# Designing a minibinder against a Nocardia brasiliensis alcohol dehydrogenase catalytic domain-containing protein

Target sequence: MSVPTMMRALEQTSLRGPRDMRAIADAPVPVPGPGEVLIRVDAAGVNFVDISRSYGTFRGGPQPPYLAGFEAAGEVVALGPEVTAPAPGARVFGVGEAAFAEYMVLPAAAGPAGAPRLDPPEGPGVGG

Starting binder sequence: SSEKALKAIIALLLALDELGIDNDDWTIYVLFDGKKIEYIDYDKKVVTFSPDAKPKDVIKKILQ

Computed backbone of the complex, before any changes:
Amino acid sequence: MSVPTMMRALEQTSLRGPRDMRAIADAPVPVPGPGEVLIRVDAAGVNFVDISRSYGTFRGGPQPPYLAGFEAAGEVVALGPEVTAPAPGARVFGVGEAAFAEYMVLPAAAGPAGAPRLDPPEGPGVGG
Amino acid sequence: SSEKALKAIIALLLALDELGIDNDDWTIYVLFDGKKIEYIDYDKKVVTFSPDAKPKDVIKKILQ
Repeated sequence: MSVPTMMRALEQTSLRGPRDMRAIADAPVPVPGPGEVLIRVDAAGVNFVDISRSYGTFRGGPQPPYLAGFEAAGEVVALGPEVTAPAPGARVFGVGEAAFAEYMVLPAAAGPAGAPRLDPPEGPGVGG
Repeated sequence: SSEKALKAIIALLLALDELGIDNDDWTIYVLFDGKKIEYIDYDKKVVTFSPDAKPKDVIKKILQ
């Protein structure tokens, strides 16, 4: 399976919030390391934490410039060294970095994805 | 397309920021084929929007 070396992604360029987030076409596709898989993203989650990170108010958040997003689902297209599961073609969901992108690395232990429509465990606060 | 999905993500983030939404108990999923936006809330209600839906209208509908 041919994986490109560059991809579209969203780059956060400041800590002044999402107004300084921009689409770029030349982000490097990450190479999965030990214990990782590479997915082709087919759905990405947008959450208030993304805004907090973009203002620098999220503890432990990244410093600009960074590729934005931390939660996505997609199809496994490459395996890190000695990783045997999940298999290429499996759809998985996980948390990582650079999720607002065409490709993302996830831990190989990421759970199977029934897509965003599966009943994720959520806390109280329904109805916002 | 991925380009449409990424632009939709920016637009949703800008709308959430402008509306002052700070509740992190839910997530809006943007599909990279650009055909729909899905919301999954605590009650497992899924709301599907057209790819042309305006971001603030999406957010206001979810918050009803």

All structures and outcomes here are computed, and none has been measured.

## Variant 1

Q: How does Asp24Asn/Phe32His, altering two binder loop residues, compare with the starting design?

A: It ranks far lower, so the starting design remains the current lead. Originally, the binder's Asp24 makes a backbone-mediated hydrogen bond to target Asn47, while Phe32 rests against target Val41, Asp42, Ala43, Ala44 and Ala101. The variant cannot be placed reliably. Polar histidine may suit that largely nonpolar patch poorly, though either edit could be responsible.

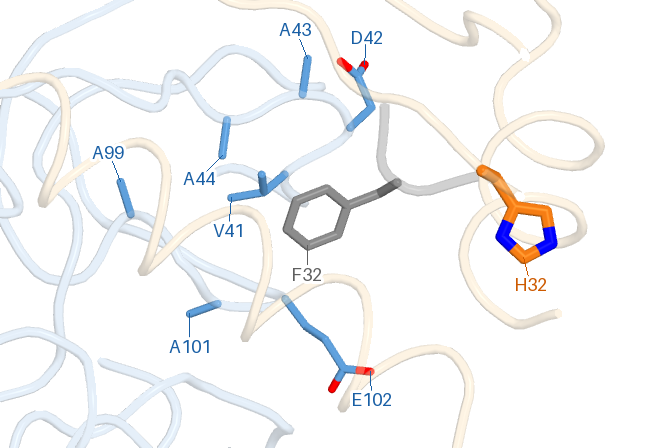
Phe32His is overlaid on the earlier pose near target Val41, Asp42 and Ala101, with the old side chain gray, the new one orange and target residues blue. Dashes in these pictures mark polar contacts in a single prediction; some don't hold up in repeat predictions, and the text doesn't count them.

## Variant 2

Q: What follows from Leu13Trp/Phe32Val, in the binder's first helix and a loop?

A: The pair is predicted to destabilize the complex greatly. Trp13 keeps leucine's contacts with target Pro18, Met21 and Val46 but trades Ile51 for Asp50 and Phe100. Of phenylalanine's five target partners, Val32 retains only Asp42. The binder shifts, plausibly because one site is overfilled and the other underfilled.

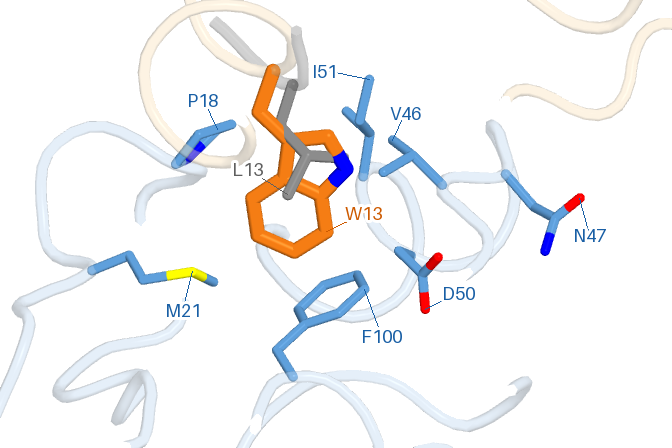
Leu13Trp is shown with target Pro18, Met21, Val46, Asp50 and Ile51.

## Variant 3

Q: How does the binder fare with Leu13Ile/Asp25Ile, in the first helix and a loop?

A: Its rank is essentially unchanged, and the current lead stays. Ile13 still meets target Pro18, Met21 and Val46, exchanging Ile51 for Phe100. Matching leucine's size and hydrophobicity probably suffices here. Binder position 25 has no lasting target contact in either form.

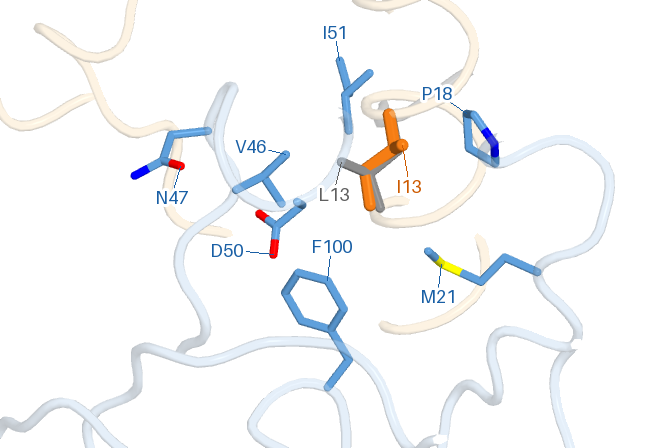
Leu13Ile appears among target Pro18, Met21, Val46, Ile51 and Phe100.

## Variant 4

Q: What is the effect of Ile9Met/Val30Phe, in the binder's first helix and first strand?

A: It is expected to reduce affinity. Met9 keeps target Val46 and Phe100 but exchanges Leu10 for Ala44. Phe30 preserves valine's backbone hydrogen bond to target Ala44. Flexible methionine may fit less snugly than isoleucine, or the added ring may crowd the binder itself.

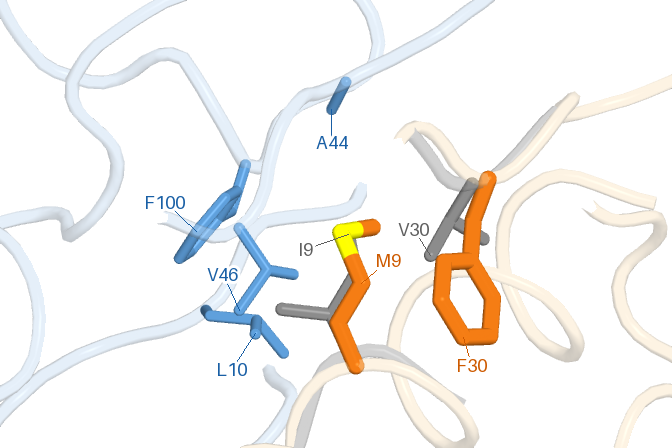
Ile9Met/Val30Phe is drawn with target Leu10, Ala44, Val46 and Phe100.

## Variant 5

Q: How does Ser2Val/Asp22Phe, making a helix residue and a loop residue nonpolar, affect the binder?

A: By the model, it is less likely to bind. Val2 touches target Arg8 and Glu102 but lacks the hydroxyl for serine's hydrogen bond to Glu102. At binder position 22, contact moves from target Phe48 to Ile51. Either loss could outweigh the added hydrophobic surface.

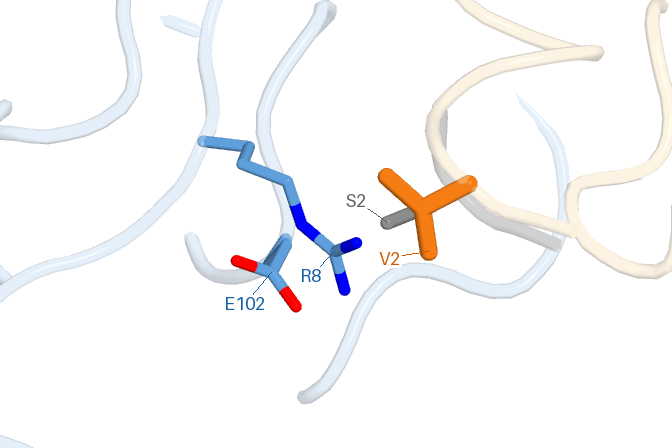
Ser2Val is shown beside target Arg8 and Glu102.

## Variant 6

Q: What happens with Leu12Met/Asp17Ile, both in the binder's first helix?

A: Predicted binding is about the same, and neither edit is kept. Met12 settles against target Val46, which leucine only grazes. Ile17 retains aspartate's contacts with target Pro18, Ile51 and Tyr55 without the hydrogen bond to Tyr55. That bond may be dispensable, or extra packing may offset it.

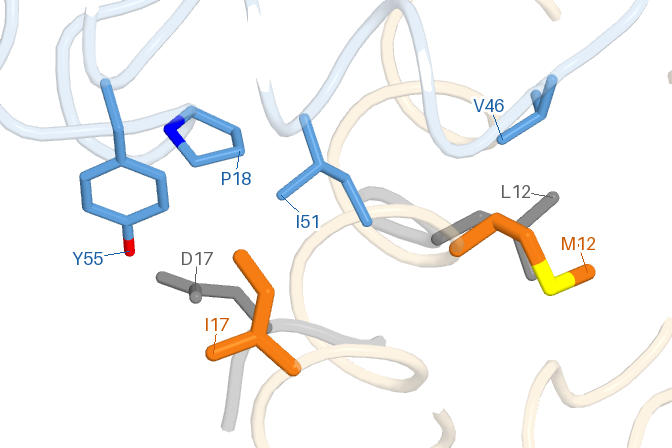
Leu12Met/Asp17Ile appears with target Pro18, Val46, Ile51 and Tyr55.

## Variant 7

Q: Where does Asp22Gln/Lys44Arg, in a binder loop and the third strand, rank?

A: It ranks roughly level with the current lead, which is retained. Gln22 lies against target Phe48, as aspartate does, suggesting that this contact needs no negative charge. Neither lysine nor arginine at binder position 44 engages the target consistently.

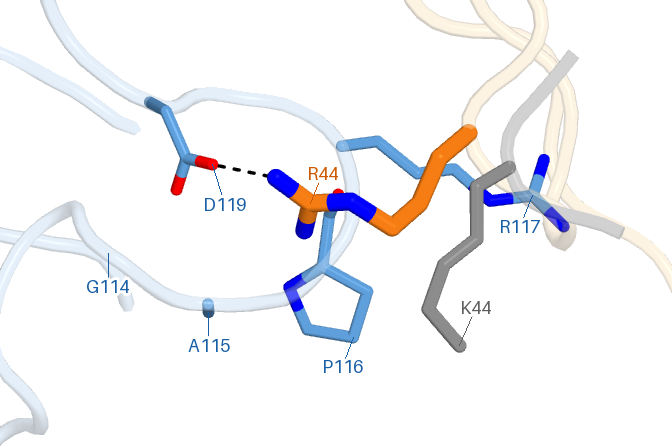
Lys44Arg is shown near target Pro116, Arg117 and Asp119, with the old binder overlaid on the new pose.

## Variant 8

Q: What comes of Leu31Phe/Ile40Val, in the binder's first and second strands?

A: The pair is predicted to improve binding and becomes the current lead. Phe31 meets target Ala43, as leucine does, while position 40 switches from target Pro116 to Arg117. Binder Asp24 gains contact with target Phe48, although binder Thr27 loses its hydrogen bond to target Asn47. The broader ring may cover the target's strand better, but neither edit is tested alone.

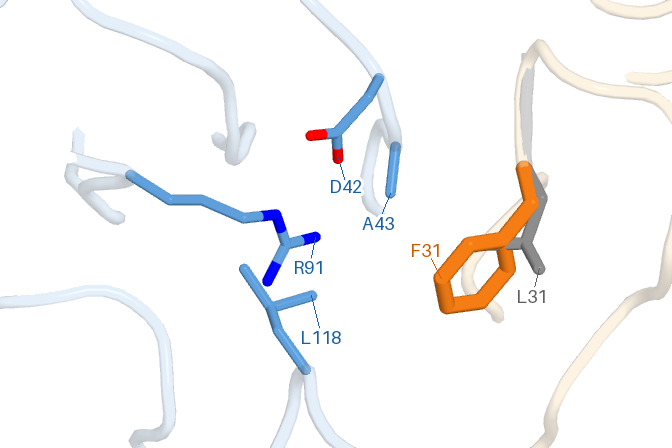
Leu31Phe is drawn with target Asp42, Ala43, Arg91 and Leu118.

## Variant 9

Q: How does Glu3Lys/Leu14Phe, along the binder's first helix, compare with the current lead?

A: Expected affinity hardly changes, so the edits are dropped. Lys3 rests against target Arg8 despite their like charges, whereas glutamate only brushes it. Phe14 keeps leucine's contacts with target Pro18 and Arg19, so this site appears to have room for a ring.

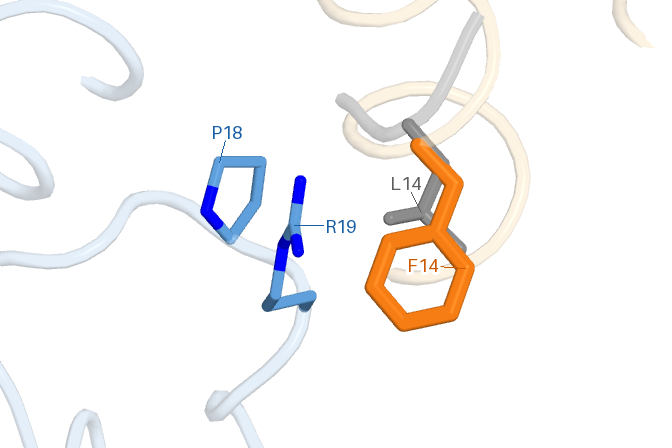
Leu14Phe is shown beside target Pro18 and Arg19.

## Variant 10

Q: What does methionine at two binder loop positions, Asp22Met/Phe32Met, do?

A: It is predicted to impair binding severely. No dependable bound arrangement emerges to compare with the current lead, where Asp22 meets target Phe48 and Phe32 covers target Val41, Asp42, Ala44 and Ala101. Histidine, valine and methionine at position 32 all accompany large drops. This suggests that phenylalanine's broad, nonpolar ring matters, though each comes with a second edit.

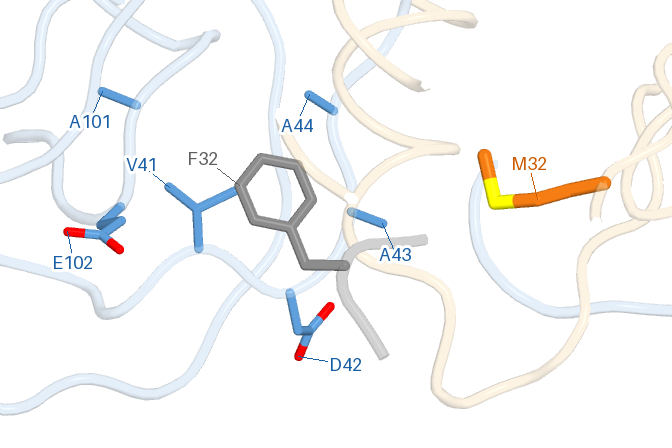
Phe32Met is overlaid on the earlier pose near target Val41, Asp42, Ala44 and Ala101.

## Variant 11

Q: What results from Leu6Gln/Ile9Gln, about a turn apart in the binder's first helix?

A: The variant is far less likely to bind, by the model. Gln6 gains a hydrogen bond to the backbone of target Arg8 but loses target Phe100. Gln9 keeps target Val46 and Phe100 but loses Leu10. Burying polar amides against this hydrophobic surface probably costs more than the new bond repays.

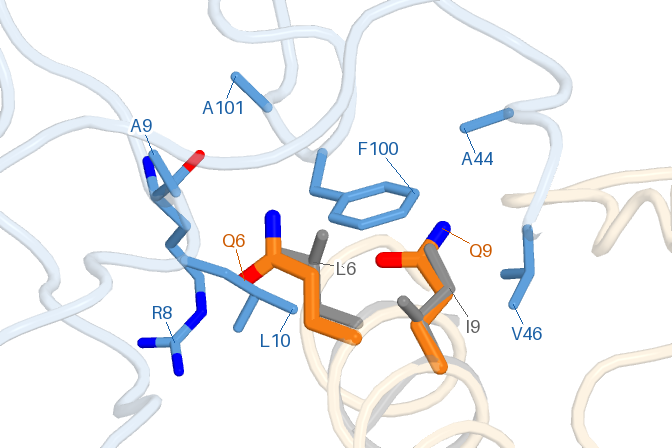
Leu6Gln/Ile9Gln appears with target Arg8, Leu10, Val46 and Phe100.

## Variant 12

Q: How does Leu13Ala/Phe31Asn, in the binder's first helix and first strand, fare?

A: It ranks lower. Leu13 nestles among target Pro18, Met21, Val46 and Ile51, but alanine only skims Pro18 and Ile51. Asn31 scarcely reaches target Asp42 and Ala43, giving up phenylalanine's firmer contact with Ala43. Both edits remove nonpolar surface, a likely cause of the decline.

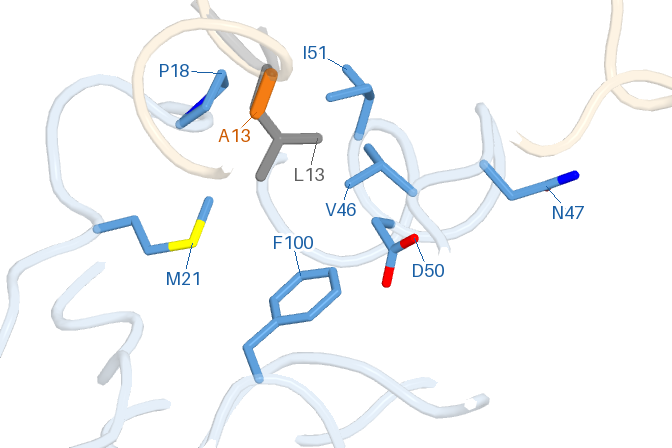
Leu13Ala is shown among target Pro18, Met21, Val46 and Ile51.

## Variant 13

Q: What is the outcome of Leu6Ile/Tyr29Ile, in the binder's first helix and first strand?

A: Predicted stability is much the same, and the current lead stays. Ile6 keeps all of leucine's target partners: Arg8, Ala9, Leu10 and Phe100. Ile29 retains target Leu118 but loses Gly45 and tyrosine's hydrogen bond to Glu71. That bond therefore seems optional.

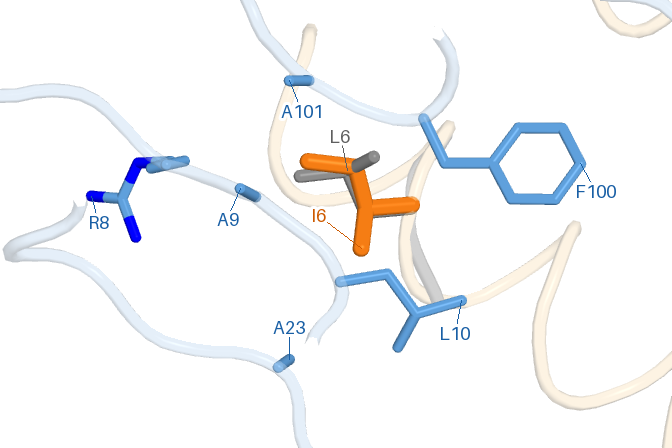
Leu6Ile is drawn with target Arg8, Ala9, Leu10 and Phe100.

## Variant 14

Q: What does Ile28Met/Glu38Tyr, in the binder's first and second strands, do?

A: It is predicted to destabilize the complex. Met28 maintains the backbone hydrogen bond to target Val46, and position 38 makes no persistent target contact before or after. Binder Trp26 loses touch with target Phe48, but the contacts offer no clear explanation. Branched isoleucine may support the strand better than methionine.

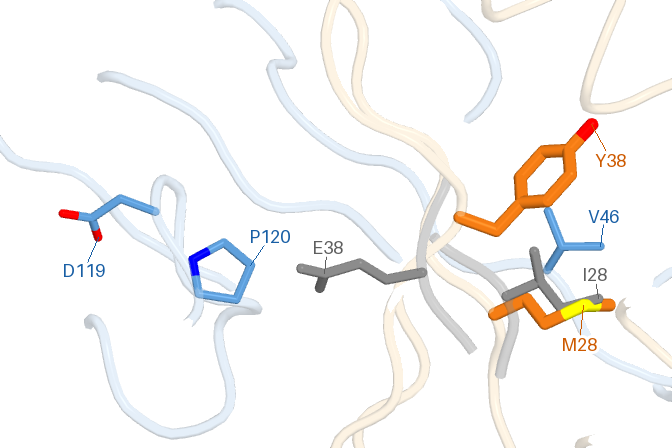
Ile28Met/Glu38Tyr appears with target Val46, Asp119 and Pro120.

## Variant 15

Q: How does Ile21Leu/Val46Ile, in a binder loop and the third strand, compare?

A: A large reduction in affinity is expected. The binder shifts, and position 21 goes from grazing target Phe48 to grazing target Arg8, Ala101 and Glu102. Binder Ile9 and Leu13 lose target Val46 and Ile51, respectively. Binder position 46 has no regular target contact either way, so altered packing within the binder may be responsible.

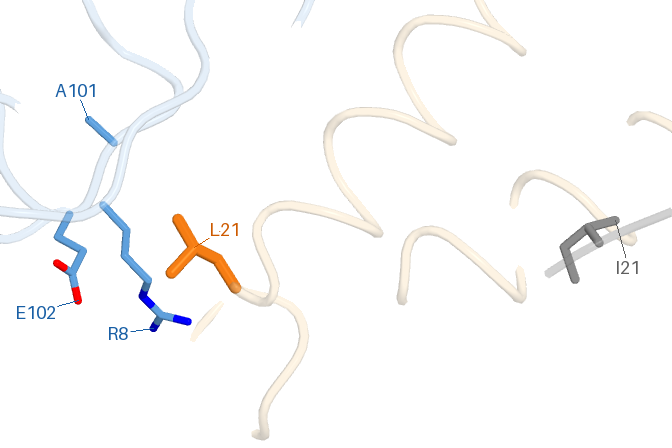
Ile21Leu is shown near target Arg8, Ala101 and Glu102, with the old binder overlaid on the new pose.

## Variant 16

Q: What follows from Glu3Asp/Ile10Lys, both in the binder's first helix?

A: The ranking barely moves, and neither edit is carried forward. Asp3 forms a salt bridge with target Arg8, which glutamate only brushes. Lys10 gives up isoleucine's contacts with target Leu10 and Arg22 but keeps Met21 and hydrogen-bonds to its backbone. The polar gains may balance the lost packing.

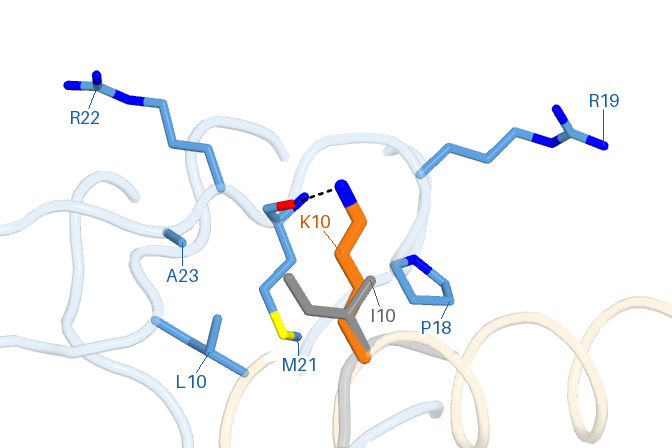
Ile10Lys is drawn with target Leu10, Met21 and Arg22.

## Variant 17

Q: How does the binder fare with Phe31Met/Val46Met, in its first and third strands?

A: It ranks far lower. Met31 still touches target Ala43, and Met46 newly reaches target Ala115, but binder Asp24 and Trp26 both lose target Phe48. Both enlargements of binder Val46 coincide with steep drops, hinting at limited room there, though losing the Phe31 ring could also contribute.

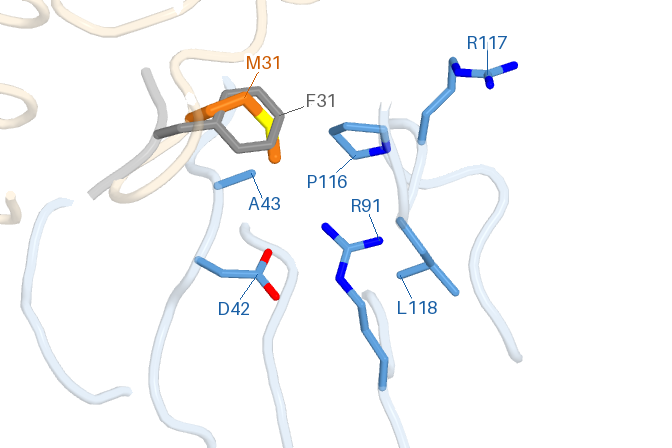
Phe31Met is shown with target Asp42, Ala43, Arg91 and Leu118.

## Variant 18

Q: What is the effect of Leu16Asp/Tyr29Val, in the binder's first helix and first strand?

A: Binding is predicted to be greatly impaired. Leu16 lies against target Ile51, which Asp16 hardly reaches. Val29 keeps target Leu118 but loses Gly45 and Glu71. Because Ile29 sheds the same contacts without evident cost in variant 13, the charge beside nonpolar Ile51 is the likelier cause, although valine's smaller size may also matter.

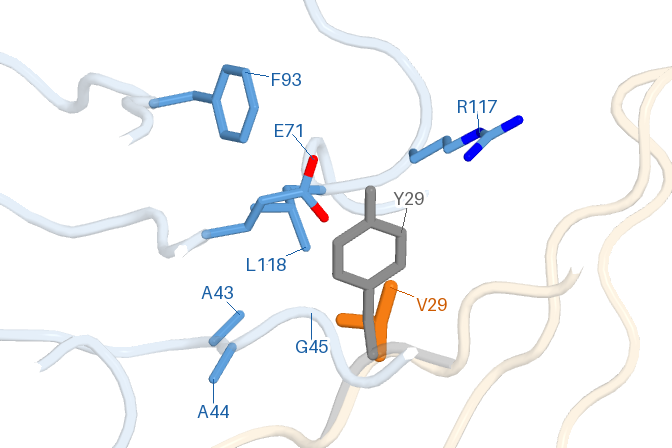
Tyr29Val appears with target Gly45, Glu71 and Leu118.

## Variant 19

Q: What comes of Asp22Thr/Lys44Gly, in a binder loop and the third strand?

A: The pair is expected to enhance affinity and becomes the current lead. Thr22 preserves aspartate's contact with target Phe48. Lys44 touches target Pro116, whereas Gly44 only skims Arg117. Small, uncharged threonine may suit the ring of Phe48, or removing lysine may ease repulsion near Arg117. The contacts do not settle which edit helps.

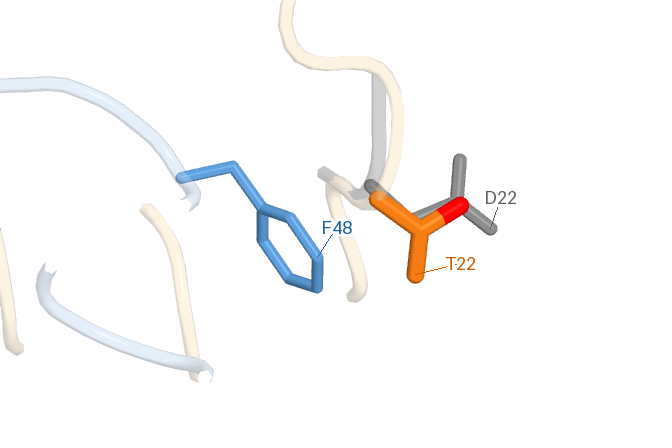
Asp22Thr is shown beside target Phe48.

## What this target wants from a binder

The best design is variant 19, which carries Asp22Thr/Leu31Phe/Ile40Val/Lys44Gly. It ranks far higher than the starting design, and its interface is modelled with confidence.

Final binder sequence: SSEKALKAIIALLLALDELGITNDDWTIYVFFDGKKIEYVDYDGKVVTFSPDAKPKDVIKKILQ

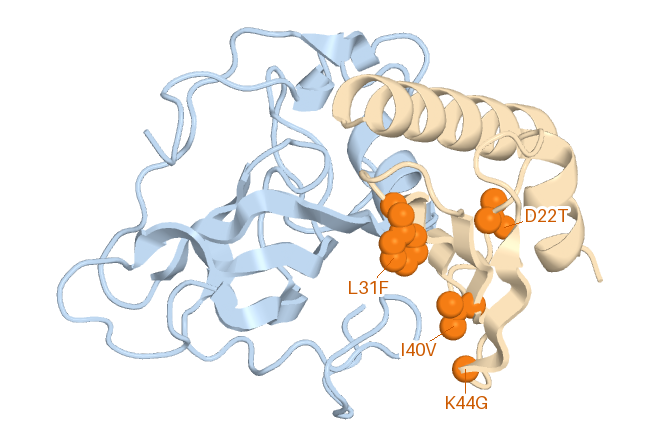
The final complex shows the target in pale blue, the binder in pale orange and side chains that differ from the start as orange spheres.

Because every edit comes paired, preferences at single positions are inferences. The predictions favor a hydrophobic helix face, with binder Leu6, Ile9, Leu13 and Leu16 covering target Leu10, Pro18, Met21, Val46, Ile51 and Phe100. Medium-sized aliphatic side chains suit it best, and isoleucine is tolerated at 6 and 13. Binder positions 3, 10, 14 and 17 appear more forgiving.

They also favor a binder strand whose residues 28, 30 and 32 form backbone hydrogen bonds with target Val46, Ala44 and Asp42. Phenylalanine is preferred at binder positions 31 and 32, while 29 accepts tyrosine or isoleucine. Binder Thr22, Asp24 and Trp26 gather around target Phe48, and the best design also has Val40 and Gly44 near target Arg117.

The predictions argue against polar or charged residues at binder positions 6, 9 and 16, much larger or smaller ones at 13, and long hydrophobic ones at 22. They also disfavor replacing binder Phe32 or enlarging binder Val46, and an extra hydrogen bond does not by itself bring a higher rank.